Edits to a minibinder against a nitroreductase domain-containing protein

The target is a eukaryotic nitroreductase domain-containing protein.

Target sequence: MIRSLLFISALIASSVNSLAFTNPATLRRSVARFTDAPVDSTVVDAALEAAILAPNHFMSEPWRFYIPGPQTTASLCNLNPEKTKMFEKVPNWLVVTMKSENEKHSKLWLEDLSAVSCAVQNFMTSLAGEGVGSKWMTGALGSPPEAILGTVKAGEGEELVAAVWFGIPEKELEGAKAPPRKLGVAGTLTKLD

Starting binder sequence: NKEEKLEIAKEVMEEALEYVKAWEEDEKVIEKLEKYMDKYLKKLAESDDFKKVLEKFVEDISEDEDFDDNIYNAAEYVEDMIDYKIKKKLG

Folding the sequences together gives this model.
């Protein structure tokens, strides 16, 4: 009887884990504070494999990824001297660019930009599924895109899309609050006949 | 001019605080954020260098262990939005 209860409890826990995988999209948070713990390179590799599964028109694959080593990371941190100390606390960066064959602002160029943005979200979502925090950095970097592109030695015709900070979060992702969406689903969904 | 910049800063900080109040449950955290915003609005009024003051605002919030990443991200929004609105409205 005791052995049967423990077996059933283990089966239920296993079944719940396999059937009720936490959706990584619901775990992803914009994490700004990280521990010093390393991120397993197989987790990063898997996140990059998830990134390139983003839908892209005509198999354009417009995304380019740059993982800075220690020297390049130091250069990135020093691009904004007023924030160097804050940026040096971030253990990992991914810089993501777009290389589009299409005329800037054309329909297909916008589709390429959309594809790269999906790749970035796939990367961050994959990381969240492994307990790795990330943050898509915006204008708060305070550096012009050209400086970032030059620092990672991006090719000609590449445009900066994202600088992504990532690492082991100081507070676990599970249970972390997401700021509420003002409109939510109800305010953005119209069901039609 | 500086009066217009201060008005923009006040409006952005008030908007951000209202947003934080919609989801932050710890009243002590909300009160502490209000004090930081009041402190840095005064510093903005006394300074010719808004960018430097706002960068320090974000830095101080980022180093405060009472604030989680959501508060840190809200502070970055304040910095970014003030800069954006000043450039858009005032050139």
């Amino acid at each position: 009887m005791i052995r049967s209860l423990l077996f059933i409890s283990a089966l239920i826990a296993s079944s719940v884990n396999s059937l009720a995988f936490t959706n990584p999209a619901t775990l992803r948070r914009s994490v700004a504070r990280f521990t010093d713990a390393p991120v397993d390179s197989t987790v990063v590799d898997a996140a990059l494999e998830a990134a390139i599964l983003a839908p892209n028109h005509f198999m354009s694959e417009p995304w380019r990824f740059y993982i800075p080593g220690p020297q390049t990371t130091a250069s990135l941190c020093n691009l904004n001297p007023e924030k160097t100390k804050m940026f040096e606390k971030v253990p990992n960066w991914l810089v993501v660019t777009m290389k589009s064959e299409n005329e800037k602002h054309s329909k297909l160029w916008l589709e390429d930009l959309s594809a790269v943005s999906c790749a970035v979200q796939n990367f961050m979502t994959s990381l969240a599924g492994e307990g790795v925090g990330s943050k898509w950095m915006t204008g708060a970097l305070g550096s012009p895109p050209e400086a970032i592109l030059g620092t990672v030695k991006a090719g000609e015709g590449e445009e900066l899309v994202a600088a992504v900070w990532f690492g082991i979060p100081e507070k676990e992702l599970e249970g972390a609050k997401a700021p509420p969406r003002k409109l939510g689903v109800a305010g953005t969904l119209t069901k039609l006949d | 001019n500086k009066e217009e910049k201060l008005e923009i800063a006040k409006e952005v900080m008030e908007e951000a605080l209202e947003y934080v109040k919609a989801w932050e449950e710890d009243e002590k955290v909300i009160e502490k954020l209000e004090k930081y915003m009041d402190k840095y609005l005064k510093k903005l009024a006394e300074s010719d260098d808004f960018k430097k003051v706002l960068e320090k605002f974000v830095e101080d919030i980022s180093e405060d262990e009472d604030f989680d990443d959501n508060i840190y991200n809200a502070a970055e929004y304040v910095e970014d939005m003030i800069d954006y609105k000043i450039k858009k409205k005032l050139g």

All structures and outcomes here are computed predictions, and none has been confirmed by experiment.

Round 1 gives the binder histidine in place of Glu55 and tryptophan in place of Asp69, a pair that seems not to matter for predicted binding. In helix 3, Glu55 lies near the target's like-charged Glu82, whereas histidine hydrogen bonds to it. In helix 4, Asp69 hydrogen bonds to the backbone of target Ala32 and Arg33 and forms a salt bridge with that arginine. Tryptophan gives up these bonds and rests against target Arg29, Val31, Pro169, Lys171 and Ala176. Gains and losses may cancel, and neither edit is kept.

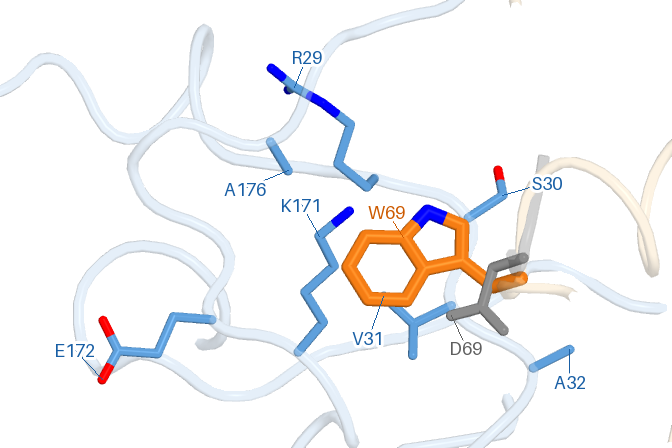
Tryptophan in place of binder Asp69, near target Arg29, Val31, Lys171 and Ala176, with the old side chain gray, the new one orange and target residues blue. Dashes in these pictures mark polar contacts in a single prediction; only those that persist from model to model count as bonds in the text.

Round 2 puts isoleucine in place of Tyr72, in helix 4. Taken alone, this variant may well bind more tightly than the starting design, according to the prediction. Tyrosine touches target Ala32, Arg33 and Met86. Isoleucine keeps the first two, while binder Val58 takes up the contact with the methionine. A smaller nonpolar side chain may let the neighboring helix settle against the target. This becomes the best design so far.

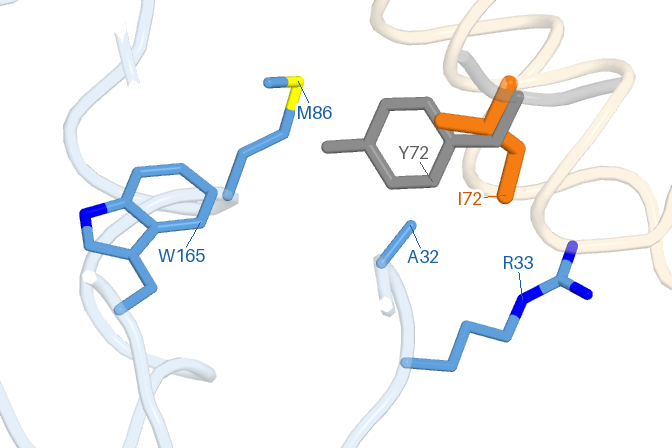
Isoleucine in place of binder Tyr72, with target Ala32, Arg33, Met86 and Trp165.

Round 3 tries leucine in place of Trp23 and histidine in place of Asp80. Modeling suggests that the binder loses affinity. Loop residue Trp23 lies against target Pro179 and Pro180, and leucine reaches both, as well as target Lys177. In helix 4, histidine meets target Gly139 as aspartate does. Elsewhere, binder Lys52, Asn70 and Glu76 lose their packing against the target. Aromatic rings stack well on prolines, which leucine may imitate poorly, but either edit could be responsible. Both are dropped.

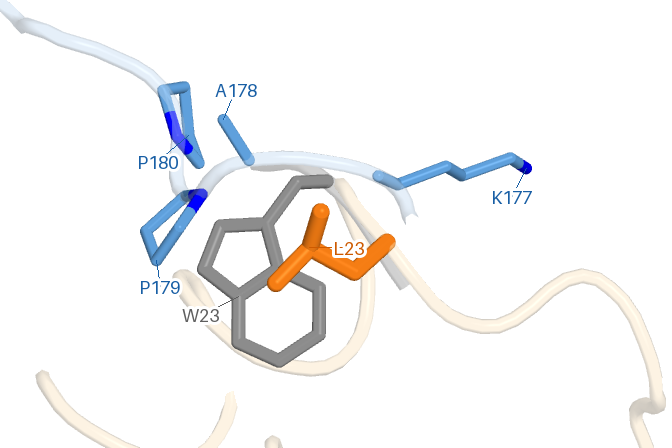
Leucine in place of binder Trp23, with target Lys177, Pro179 and Pro180.

Round 4 brings arginine in place of Glu55 and tryptophan in place of Ile72. With these applied, binding is expected to weaken sharply. Arginine would seem a good match for target Glu82, but the binder can no longer be placed reliably, so its new contacts are unknown. Tryptophan may be too bulky beside target Ala32 and Arg33, in line with isoleucine outdoing tyrosine there, though the paired edits leave this unproven. Neither is kept.

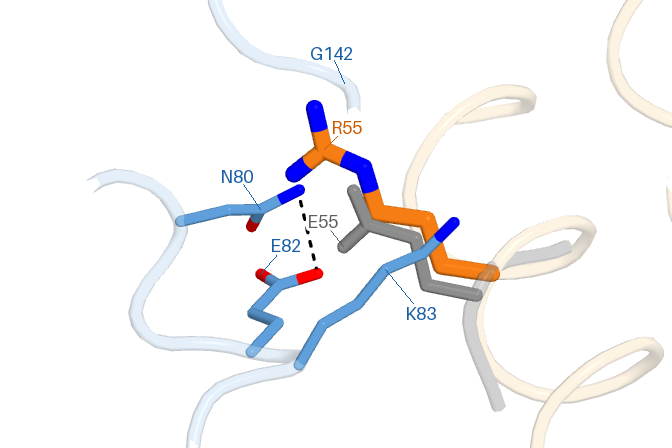
Arginine in place of binder Glu55, with target Asn80, Glu82 and Lys83.

Round 5, lysine in place of Glu76, is predicted to be strongly unfavorable. From helix 4, the glutamate forms a salt bridge with target Lys135 and touches target Ala140. The variant has no dependable bound arrangement. The likely cause is the charge reversal, which replaces an attracting pair with two positive side chains. Glu76 stays.

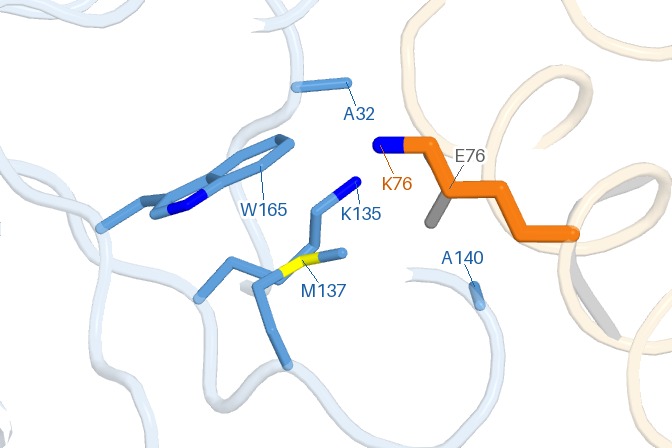
Lysine in place of binder Glu76, overlaid on the earlier design's pose, with target Lys135, Met137 and Ala140.

Round 6 sets isoleucine in place of Asp68, and computed binding deteriorates greatly. This loop aspartate only grazes target Arg33, yet without it the binder's position becomes uncertain. Contacts do not explain the result. Aspartate just before a helix often stabilizes its first turn, so this one may support helix 4. The edit is discarded.

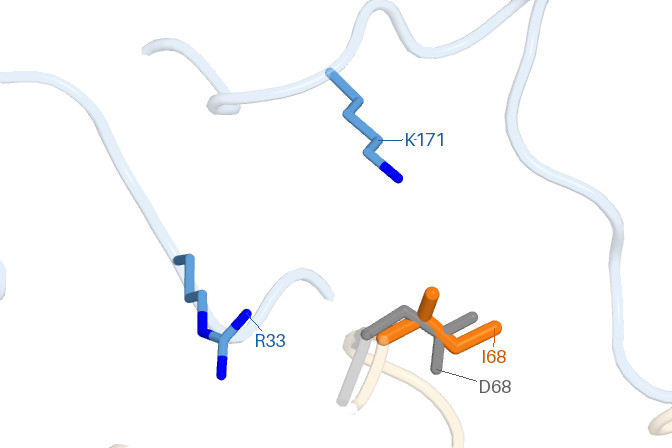
Isoleucine in place of binder Asp68, with target Arg33 and Lys171.

Round 7 combines tryptophan in place of Asp64 with leucine in place of Asn70, which seems to hurt predicted binding badly. Loop residue Asp64 has a backbone hydrogen bond with target Arg33. Asn70, in helix 4, bonds to the backbone of target Lys177 and leans on target Pro179. No trustworthy complex emerges for the variant. Leucine's side chain cannot hydrogen bond and tryptophan might distort the loop, but their effects cannot be separated. Both are left behind.

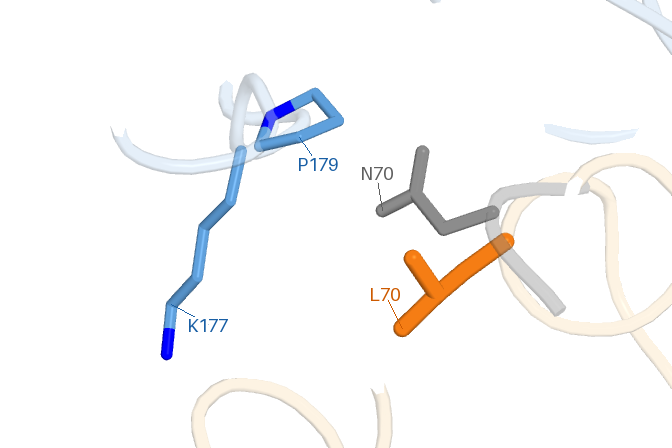
Leucine in place of binder Asn70, with target Lys177 and Pro179.

Round 8 uses methionine in place of Val58 and valine in place of Asp69. As modeled, this variant may well bind far less tightly than the best design so far. Val58, in helix 3, rests on target Met86, and Asp69 holds the backbone of target Ala32 and Arg33. The new placement is too uncertain to read. Valine's inability to make those hydrogen bonds could matter, as could crowding by the longer methionine. Neither is adopted.

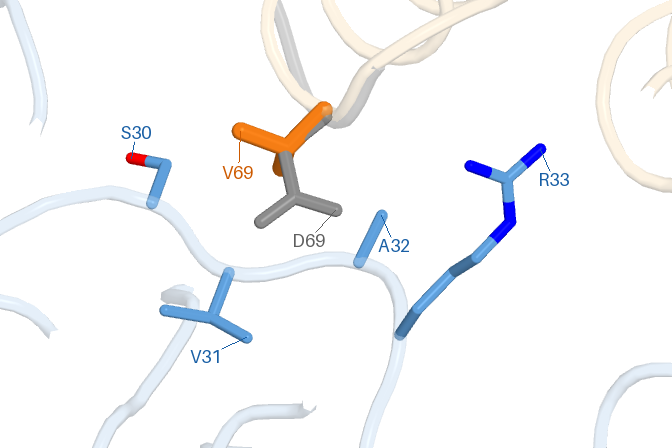
Valine in place of binder Asp69, overlaid on the earlier design's pose, with target Val31, Ala32 and Arg33.

Round 9 introduces tyrosine in place of Trp23 and phenylalanine in place of Lys51. Modeling suggests that the binder retains its affinity. Tyrosine covers only target Pro180, while binder Tyr19 picks up target Pro179. In helix 3, Lys51 hydrogen bonds to the backbone of target Gly142, whereas phenylalanine finds no lasting partner. A smaller aromatic ring appears tolerable by the prolines, and the lysine's bond appears dispensable. The best design so far is unchanged.

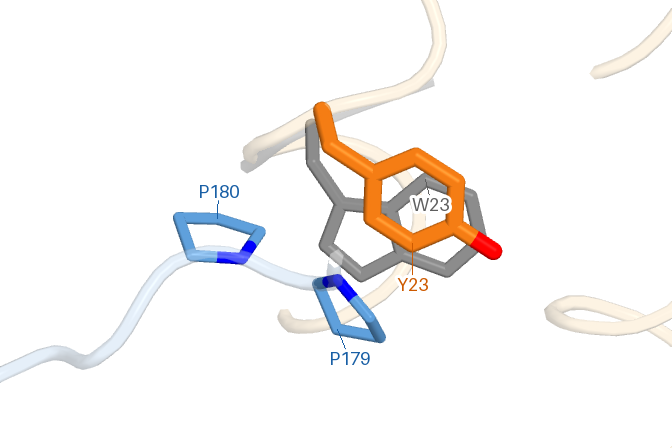
Tyrosine in place of binder Trp23, with target Pro179 and Pro180.

Round 10 has serine in place of Glu63 and phenylalanine in place of Asp69. When both are applied, the modeled hold on the target should weaken greatly. Glu63, in helix 3, forms a salt bridge with target Lys85 that neutral serine cannot make, and a phenyl ring cannot reproduce the hydrogen bonds of Asp69. Either loss may contribute, but the variant yields no reliable structure to check. It is set aside.

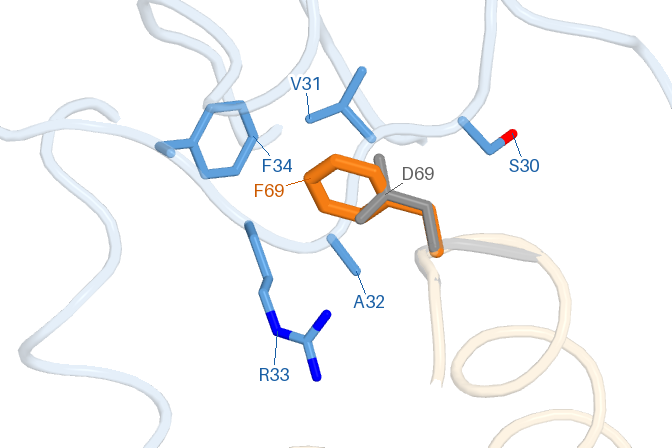
Phenylalanine in place of binder Asp69, overlaid on the earlier design's pose, with target Val31, Ala32, Arg33 and Phe34.

Round 11, serine in place of Glu55 with glutamate in place of Ser62, is computed to be favorable. Both sit in helix 3. Ser55 still touches target Lys83, and although it loses a hydrogen bond to target Asn80, it removes a negative charge beside target Glu82. Glu62 preserves the backbone hydrogen bond with target Arg33, and adds packing on target Met86 and a salt bridge with target Lys89. Binder Glu59 also pairs with target Lys85. Better charge matching plausibly explains the gain, though neither edit can claim it alone. Both are carried forward.

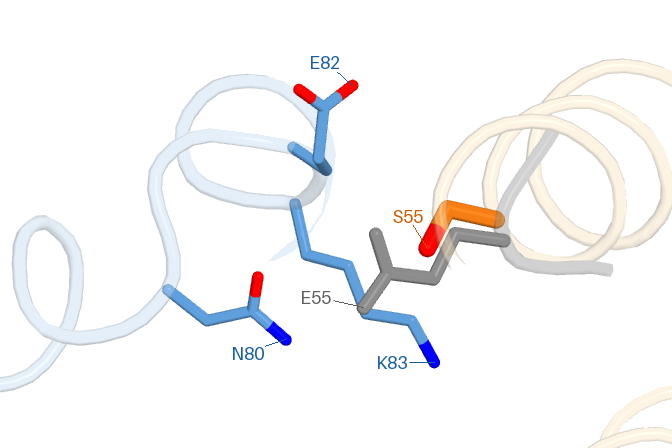
Serine in place of binder Glu55, with target Asn80, Glu82 and Lys83.

Round 12 puts methionine in place of Asn73, after which predicted binding falls steeply. This helix 4 asparagine hydrogen bonds to target Lys135 and to the backbone of target Ser30. Methionine touches the same residues but bonds to neither, which suggests that filling the space is no substitute for satisfying their polar groups. Asn73 is retained.

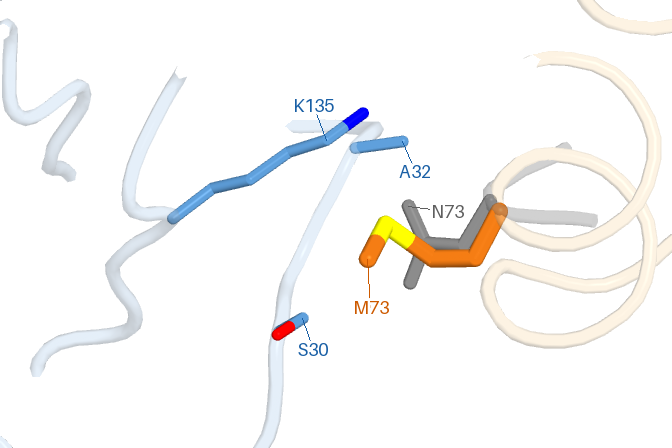
Methionine in place of binder Asn73, with target Ser30, Ala32 and Lys135.

Round 13 tests lysine in place of Asn73, which seems to damage modeled binding severely. The binder finds no well-defined position on the target. Lysine can donate hydrogen bonds, but it cannot accept one from target Lys135 and would bring a like charge near it. Together with the methionine result, this points to a need for asparagine's short amide, which both donates and accepts. The edit is not kept.

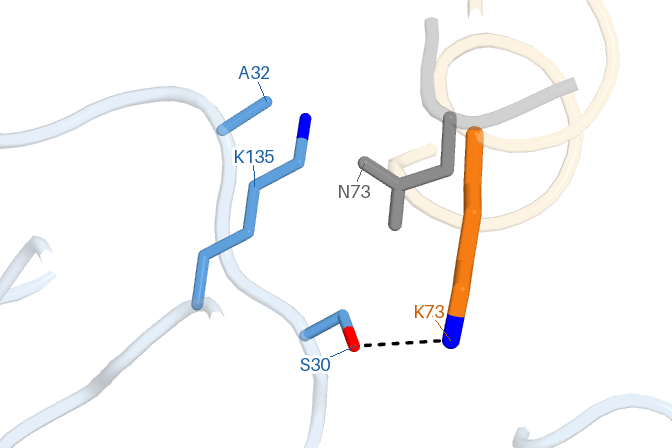
Lysine in place of binder Asn73, with target Ser30, Ala32 and Lys135.

Round 14 tries histidine in place of Asp69. On its own, this edit may well leave predicted binding much weaker than in the best design so far. Histidine still touches target Val31 and Ala32 and bonds to the backbone of target Ala32 and Arg33, even adding packing on the arginine. Binder Ser55 loses target Lys83, while binder Glu63 gains a salt bridge with target Lys89. These modest shifts do not account for so large a drop. Asp69 remains.

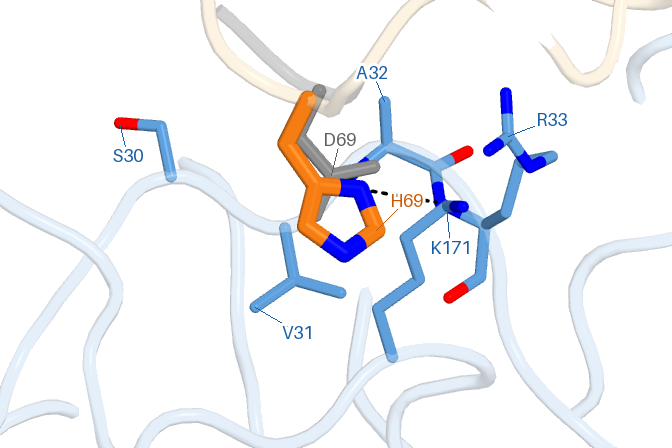
Histidine in place of binder Asp69, with target Val31, Ala32 and Arg33.

Round 15 brings valine in place of Glu25 and valine in place of Glu59. Modeling suggests that the binder gains affinity. Loop residue 25 gives up its salt bridge with target Lys177, but binder Glu24 takes it over. In helix 3, position 59 trades a salt bridge with target Lys85 for packing on target Lys83, and binder Glu63 also parts from target Lys85. Meanwhile binder Ser55 reaches target Glu82, and binder Val58 reaches target Lys83. Lysine has a long nonpolar stem, so closer packing there may outweigh the lost charge pairs. Neither edit is tested alone, and both are kept.

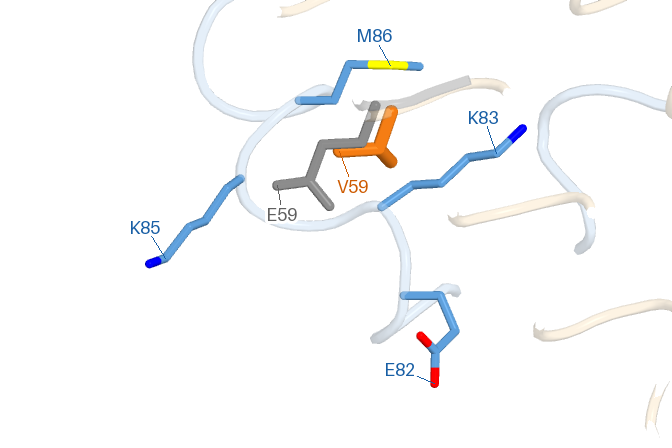
Valine in place of binder Glu59, with target Glu82, Lys83, Lys85 and Met86.

Round 16 pairs leucine in place of Asp69 with lysine in place of Glu79, both in helix 4. With these in place, binding is expected to weaken drastically. Leucine lacks the aspartate's means of bonding to the target backbone, and lysine reverses the charge that pairs Glu79 with target Lys83. Either could be costly, but the complex is too uncertain to tell. Both are rejected.

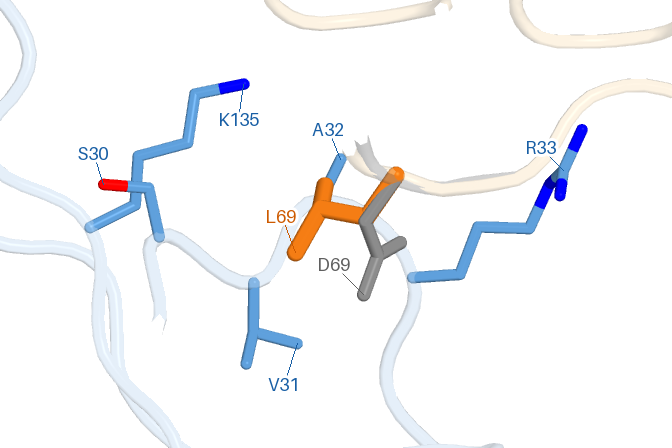
Leucine in place of binder Asp69, overlaid on the earlier design's pose, with target Val31, Ala32, Arg33 and Lys135.

The best design overall comes from round 15. It carries valine in place of Glu25, serine in place of Glu55, valine in place of Glu59, glutamate in place of Ser62 and isoleucine in place of Tyr72. It is predicted to bind far better than the start, through a confidently modeled interface.

Final binder sequence: NKEEKLEIAKEVMEEALEYVKAWEVDEKVIEKLEKYMDKYLKKLAESDDFKKVLSKFVVDIEEDEDFDDNIINAAEYVEDMIDYKIKKKLG

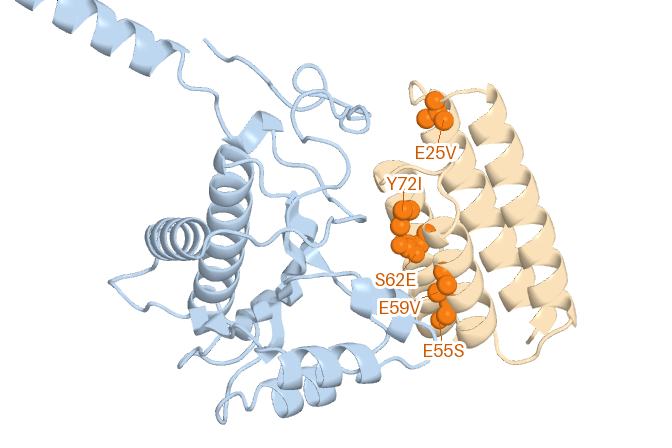
The whole final complex, with the target pale blue, the binder pale orange and the side chains that differ from the start as orange spheres.

The predictions favor a binder whose helix 4 carries closely matched polar contacts: Asp69 against the backbone of target Ala32 and Arg33, Asn73 between target Ser30 and Lys135, and Glu76 paired with that same lysine. Single edits support each of these, along with a compact nonpolar isoleucine at binder position 72 and aspartate at 68 in the preceding loop. Binder Asp64, Asn70 and Glu79 also look worth keeping, though the evidence comes only from paired edits.

On helix 3, paired edits favor a small neutral residue at 55 near target Glu82, valine at 59 beside Val58 to pack on target Lys83, and glutamate at 62 to reach target Met86 and Lys89. An aromatic residue at binder position 23 appears to suit the target's prolines.

The predictions argue against positive charge facing target Lys135, a nonpolar side chain at binder position 73 and probably large rings at 72. Replacing binder Asp69 is also risky: only tryptophan, alongside another edit in the starting design, breaks even, and histidine fares far worse even while preserving the hydrogen bonds.